# Varying a minibinder against a Kp4 domain protein

Let us begin with the surface our binder covers. It lies on a killer toxin Kp4 domain-containing protein from leotiomyceta, where a short loop between helices exposes its backbone. Beside the loop sit a leucine, a tyrosine and a valine, bordered by polar side chains.

Here is the target: MRYSVLLVLAAGLLAEAATLDNCRGGLTYCGQGLLRKGNYYADIINSLSAAGQSTDQDHVNFSLFLCRGNDDVPFQRFCGAGRCVDGGAGRSDYCS

And here is the starting minibinder, 64 residues long: QSPSEAENLRSFLRNVRRQIRRLKKKAAGGDPEILQEIKNYEMNKDYIKAIMAARGVEDDDPDD

Modelled complex:
């Protein structure tokens, strides 16, 4: 586990991803991974719409988004249903 | 709102509820990372439900 309850209790000493609500700038994420990390549904929908992509469940879950910090997650590509892979801690996700 | 957009919202709500159930089973050991993921999915669920309510989209999921 990359974080603990103690880090939450330490208030604002968030050094690892386990207690973070935001994506890390420079990394690429599957949409389903963003939904696990924070309240990203609206940001994902807006990003897909801006890129002219479908906003169906597969495009939300299985597209790659670049994290530019905060809530800025521009669409990169659609991997296909079930074909977006979590790259692990500190690493970009990718299409399979 | 178009019928396909309404169905997208319903499908999302069903998927999010399914993920919360899955995560709750994994959380039986008290893993704080999984508990945080549940909280994040709950926030996404509440946002989707608020959009559905604002647009008059019915929630047809029997597991609500």
């Amino acid at each position: 586990m990359r974080y603990s309850v103690l880090l939450v209790l330490a208030a604002g000493l968030l050094a690892e991803a386990a207690t973070l609500d935001n994506c890390r700038g420079g990394l690429t994420y599957c949409g389903q991974g963003l939904l696990r990390k924070g309240n990203y549904y609206a940001d994902i929908i807006n990003s897909l719409s801006a890129a002219g992509q479908s906003t169906d469940q597969d495009h939300v879950n299985f597209s790659l988004f670049l994290c530019r910090g905060n809530d800025d997650v521009p669409f990169q590509r659609f991997c296909g249903a079930g074909r977006c892979v979590d790259g692990g801690a500190g690493r970009s996700d990718y299409c399979s | 709102q178009s019928p396909s957009e309404a169905e997208n919202l319903r499908s999302f709500l069903r998927n999010v509820r399914r993920q919360i159930r899955r995560l709750k089973k994994k959380a039986a050991g008290g893993d704080p990372e999984i508990l945080q993921e549940i909280k994040n999915y709950e926030m996404n669920k509440d946002y989707i439900k608020a959009i559905m309510a604002a647009r008059g989209v019915e929630d047809d999921d029997p597991d609500d």

The binder's first helix lies against target Y41, D56, Q57 and V60, while its second follows the target from L35 to A42. All structures and binding effects here are computed, and await experimental confirmation. We build each mutant on the best design so far, the incumbent, and judge it against that design.

## E33F and N44F

Introduced into the binder's second helix, E33F and N44F give a lower predicted affinity. Binder E33 has no lasting contact, but N44 hydrogen-bonds to the backbone of target L35, G38, Y40 and Y41. Phenylalanine's ring cannot make those bonds, which may be why the mutant has no reliable pose, although we cannot separate the two substitutions.

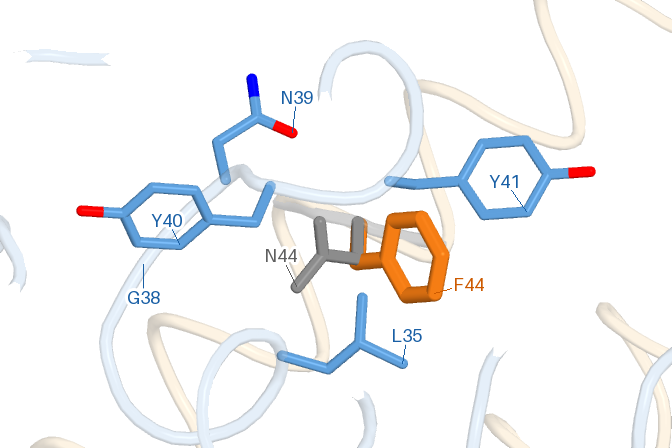
N44F, laid onto the earlier pose, with the old side chain gray, the new one orange, and target L35 and G38 to Y41 blue. The close-ups each come from a single predicted structure, whose polar contacts are dashed; only those that persist from model to model count as bonds in the text.

## Q36K and R55L

Relative to the incumbent, Q36K and R55L together strengthen the modelled association. Both are in the second helix, where binder Q36 only grazes target D21, and neither R55 nor the new residues hold a steady contact. The pose shifts, and binder N15 gains a hydrogen bond to target N61, but contacts at the substituted sites do not explain the gain. We carry both substitutions forward.

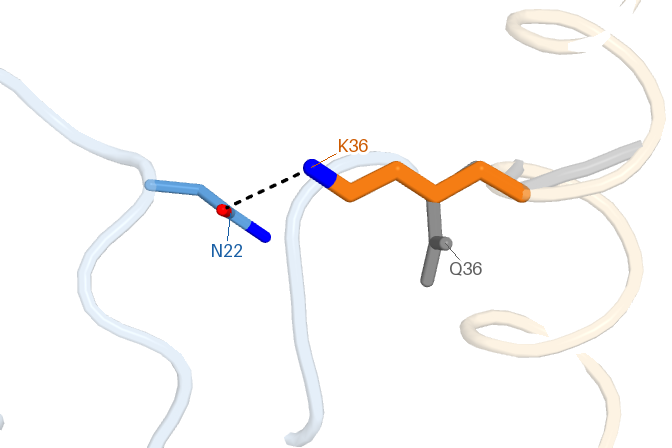
Q36K near target N22, with the old binder laid onto the new pose.

## N44T

If we made N44T, binding would probably be severely compromised. This time binder position 44 changes alone, and the mutant cannot be placed with confidence. Threonine is polar, but it is short and branched, so it presumably cannot reach the target backbone as asparagine's amide does.

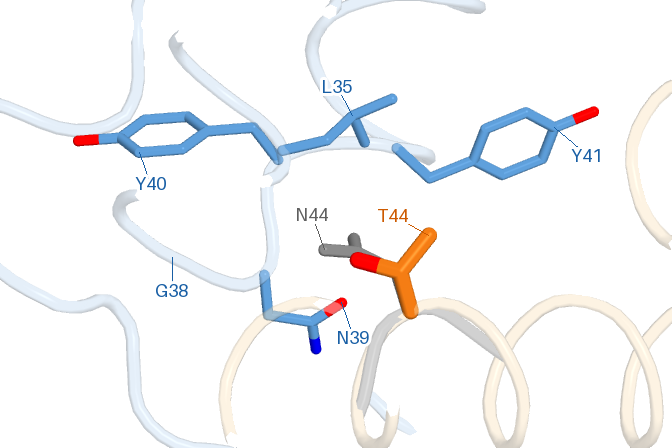
N44T on the earlier pose, beside target L35 and G38 to Y41.

## Y41Q

Against the target, the binder's Y41Q mutant is predicted to perform far worse than the incumbent. This second-helix tyrosine rests against target L35 and R36. Glutamine yields no trustworthy pose, suggesting that the leucine and the arginine's long side chain need a broad ring to cover them.

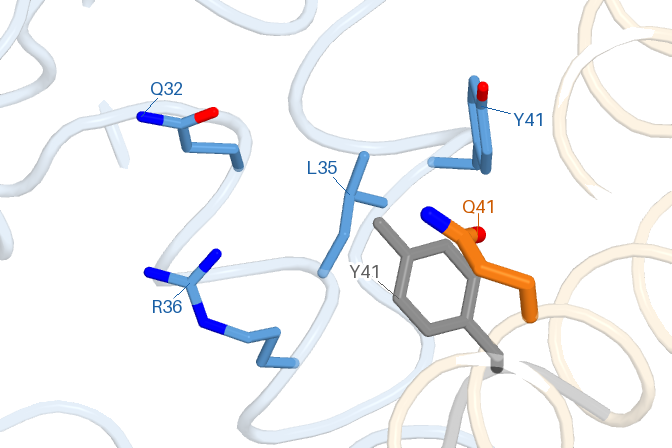
Binder Y41Q with target Q32, L35, R36 and Y41.

## N44M

Placed in the binder, N44M gives a sharply reduced computed affinity. Methionine has length and flexibility, but no amide to donate and accept hydrogen bonds along the target loop. No convincing pose emerges, so reach alone appears insufficient.

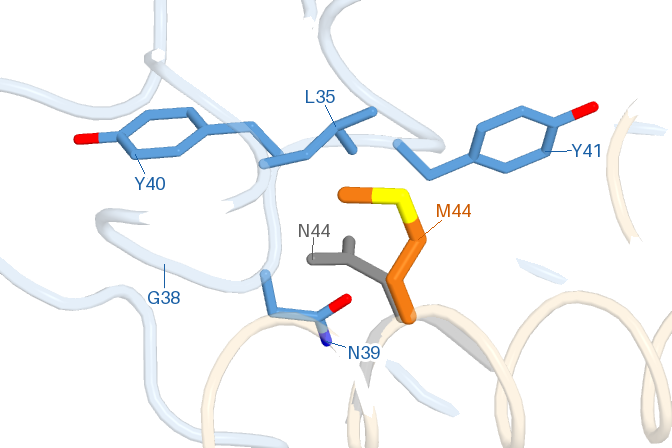
N44M overlaid on the earlier pose, with target L35 and G38 to Y41.

## N8Y

Compared with the incumbent, N8Y greatly weakens the predicted association. Binder N8, in the first helix, sits against target D56. A bulky tyrosine may crowd this polar edge, though without a dependable pose we can only infer that.

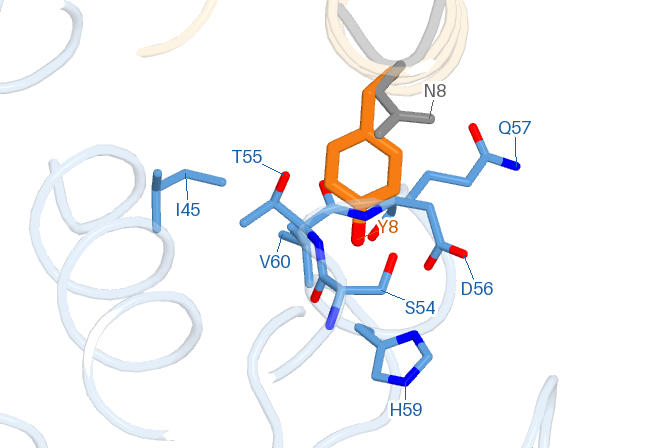
N8Y on the earlier pose, near target T55, D56, Q57 and V60.

## E37A

With E37A, binding would probably suffer badly. Binder E37, in the second helix, lies against target R36, a pairing of opposite charges. Alanine gives up both the charge and most of the side chain, and either loss could explain why the mutant's placement is uncertain.

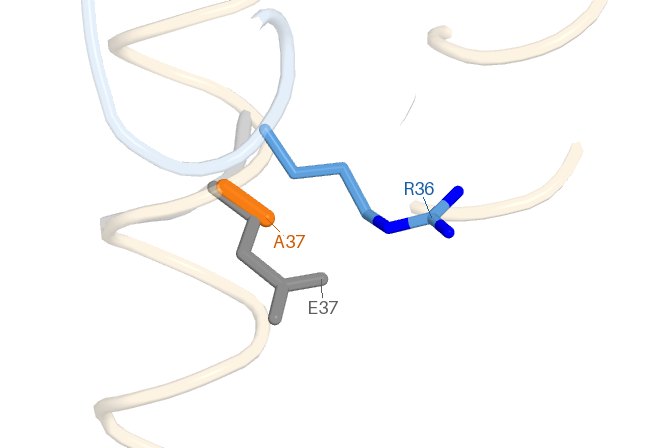
E37A opposite target R36, shown on the earlier pose.

## S11Y

The S11Y mutant is expected to perform much worse than the incumbent. In the first helix, binder S11 hydrogen-bonds to target Q57, whereas the mutant has no clear pose. Tyrosine also has a hydroxyl, but holds it much farther from the helix, probably too far to keep that bond.

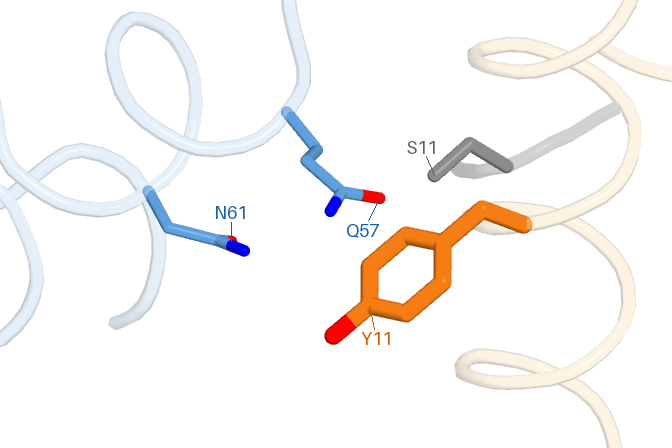
S11Y with target Q57 and N61.

## L9W

Introduced into the first helix, L9W gives a far lower predicted affinity. Binder L9 only brushes target Y41, so you might imagine room for something larger. Yet tryptophan leaves the complex poorly defined, perhaps because its rigid rings do not fit the space.

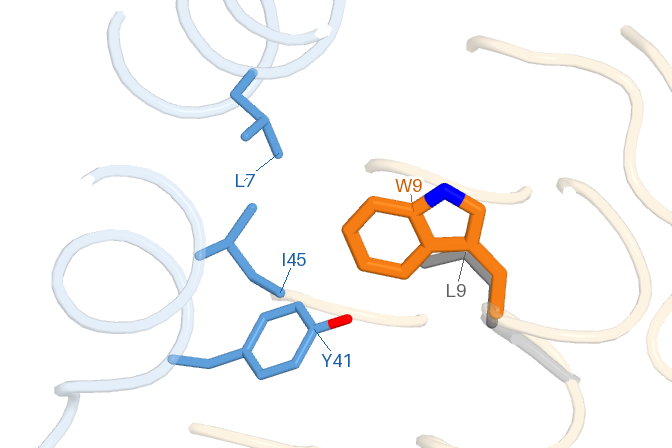
L9W laid onto the earlier pose, with target L7, Y41 and I45.

## N15F

Relative to the incumbent, N15F strengthens the computed association. Binder N15, in the first helix, touches target Q57 and hydrogen-bonds to N61. Phenylalanine gives up the bond and lies against both residues, so a broader contact seems to be worth more here than that polar link. N15F joins the incumbent.

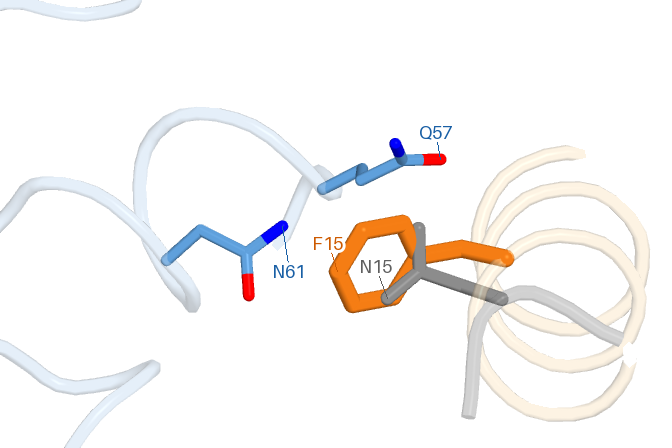
N15F beside target Q57 and N61.

## E37W and M43E

If E37W and M43E were made together, binding would probably be heavily impaired. In the second helix, the former removes the acid beside target R36, while the latter puts a charge where methionine meets target N39. We get no reliable pose and cannot divide the blame, although E37A already suggests that the glutamate at 37 matters.

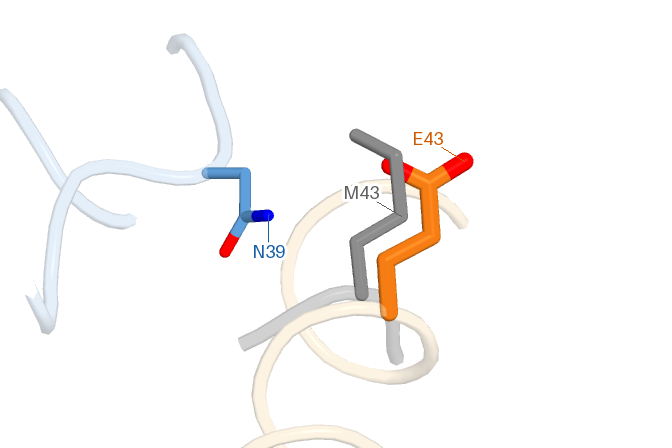
M43E next to target N39, on the earlier pose.

## F12M

Against the target, the F12M mutant is predicted to perform far better than the incumbent. Binder F12, in the first helix, contacts target L35, Y41, Q57 and V60, and methionine keeps all of these except L35. Notice that it gains no new partner. Its flexible, nonpolar chain may simply fit this patch more comfortably than a rigid ring. We keep F12M.

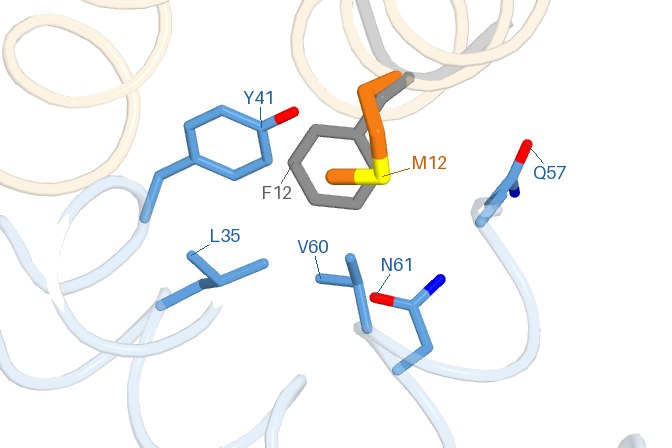
F12M among target L35, Y41, Q57, V60 and N61, with the old binder laid onto the new pose.

## Y41S and I48L

Introduced together, Y41S and I48L give a much poorer modelled affinity. Serine removes the binder ring covering target L35 and R36, while leucine reshapes the second helix's contact with target Y41. The mutant has no credible pose. Losing the ring would fit what we saw with Y41Q, but I48L is not tested alone.

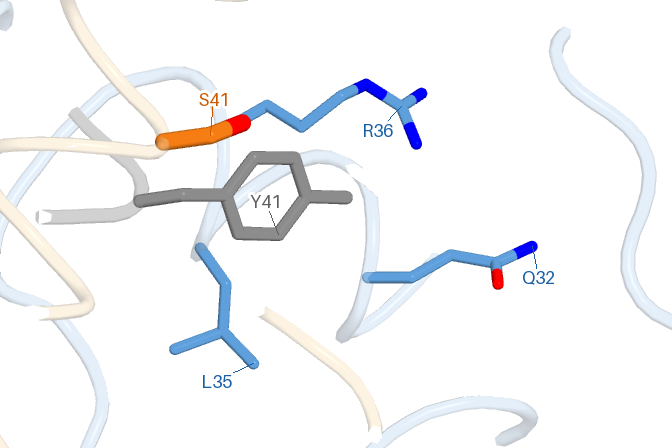
Binder Y41S with target Q32, L35 and R36.

## M12N

Compared with the incumbent, M12N greatly weakens the predicted association. Asparagine still touches target Y41 and hydrogen-bonds to it and to the backbone of T55, but loses methionine's packing against Q57 and V60. The pose shifts, adding hydrogen bonds from binder N8 to target T55 and from the backbone of binder S11 to target Q57. Apparently these bonds cannot repay the lost nonpolar packing.

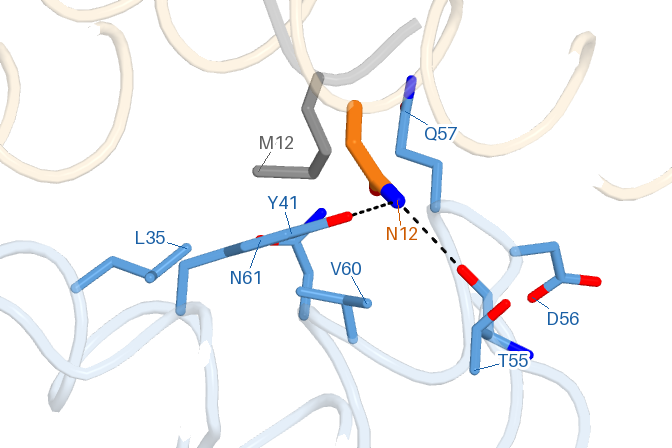
M12N amid target L35, Y41, T55, Q57 and V60.

## E5D and N44L

With E5D and N44L, binding would probably be severely compromised. Binder E5, in the first helix, has no persistent contact. Leucine at 44 is close to asparagine in shape, but its side chain cannot hydrogen-bond to the target backbone. The pose becomes uncertain, and the other mutants at 44 make N44L our likelier suspect.

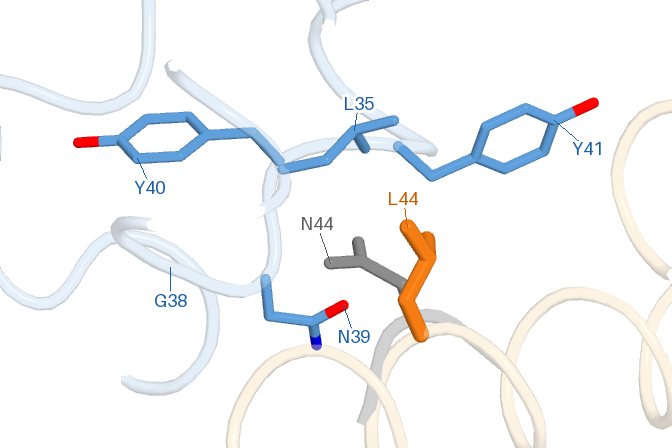
N44L on the earlier pose, facing target L35 and G38 to Y41.

## N8R and Y47F

The mutant carrying N8R and Y47F is computed to perform far worse than the incumbent. Arginine might seem a natural partner for target D56, yet no firm pose results. Its length could be at fault, or the loss of the hydroxyl from binder Y47, which leans from the second helix onto target Y41 and A42. This pair cannot tell us which.

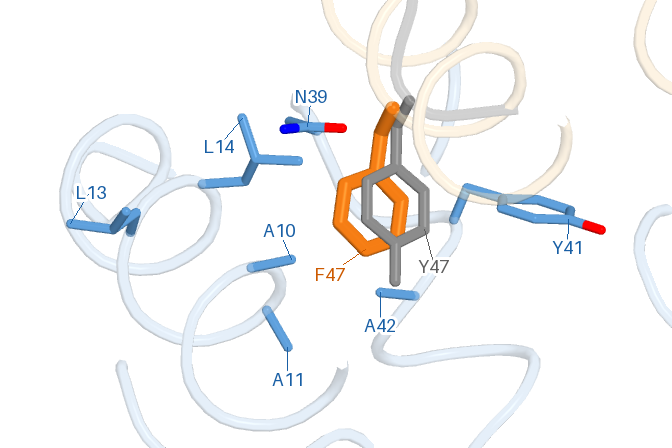
Y47F near target N39, Y41 and A42.

## N8I

Placed in the binder, N8I gives a steep drop in predicted affinity. Isoleucine puts a branched hydrocarbon where asparagine meets the charged target D56, and the binder's position becomes unclear. Together with the tyrosine and arginine mutants, this suggests a preference for a compact, polar side chain.

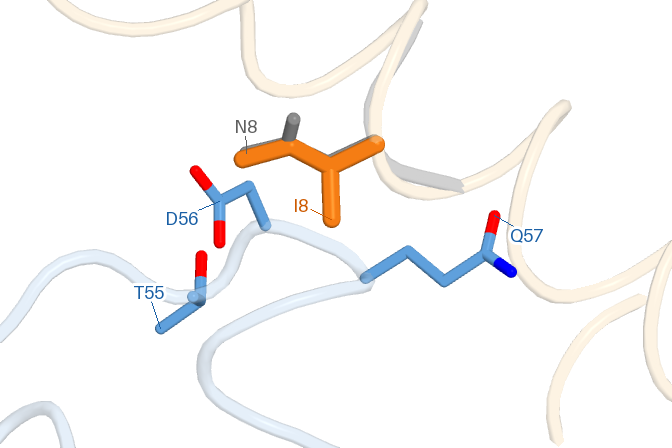
N8I laid onto the earlier pose, with target T55, D56 and Q57.

## Combining F12M, N15F, Q36K and R55L

The best design in our series carries these four substitutions, and its predicted binding is far better than that of the start, with a confidently modelled interface.

Here is its sequence: QSPSEAENLRSMLRFVRRQIRRLKKKAAGGDPEILKEIKNYEMNKDYIKAIMAALGVEDDDPDD

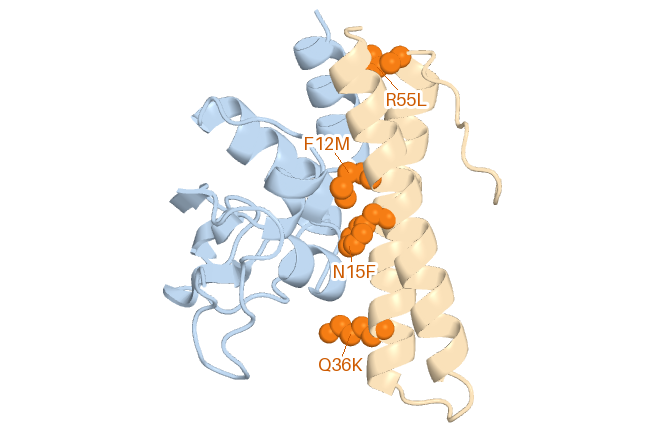
The whole final complex, with the target pale blue, the binder pale orange, and the side chains from F12M, N15F, Q36K and R55L as orange spheres.

So what does this target want from a binder? Along the second helix, the predictions favor asparagine at 44, bonding to the backbone in and around the target loop. They also favor tyrosine at 41 over target L35 and R36, and glutamate at 37 beside that arginine. Binder N40 adds bonds to the backbone of target R36 and K37, while binder M43, Y47 and I48 supply packing, though no mutant isolates their contributions.

Along the first helix, the predictions favor flexible, nonpolar methionine at 12 against target Y41, Q57 and V60, and phenylalanine at 15 across target Q57 and N61. Small polar residues do best at binder positions 8 and 11, facing target D56 and Q57. The predictions disfavor added bulk at binder positions 8, 9 and 11, losing the acid at 37, the ring at 41 or the amide at 44, and trading the nonpolar packing at 12 for hydrogen bonds.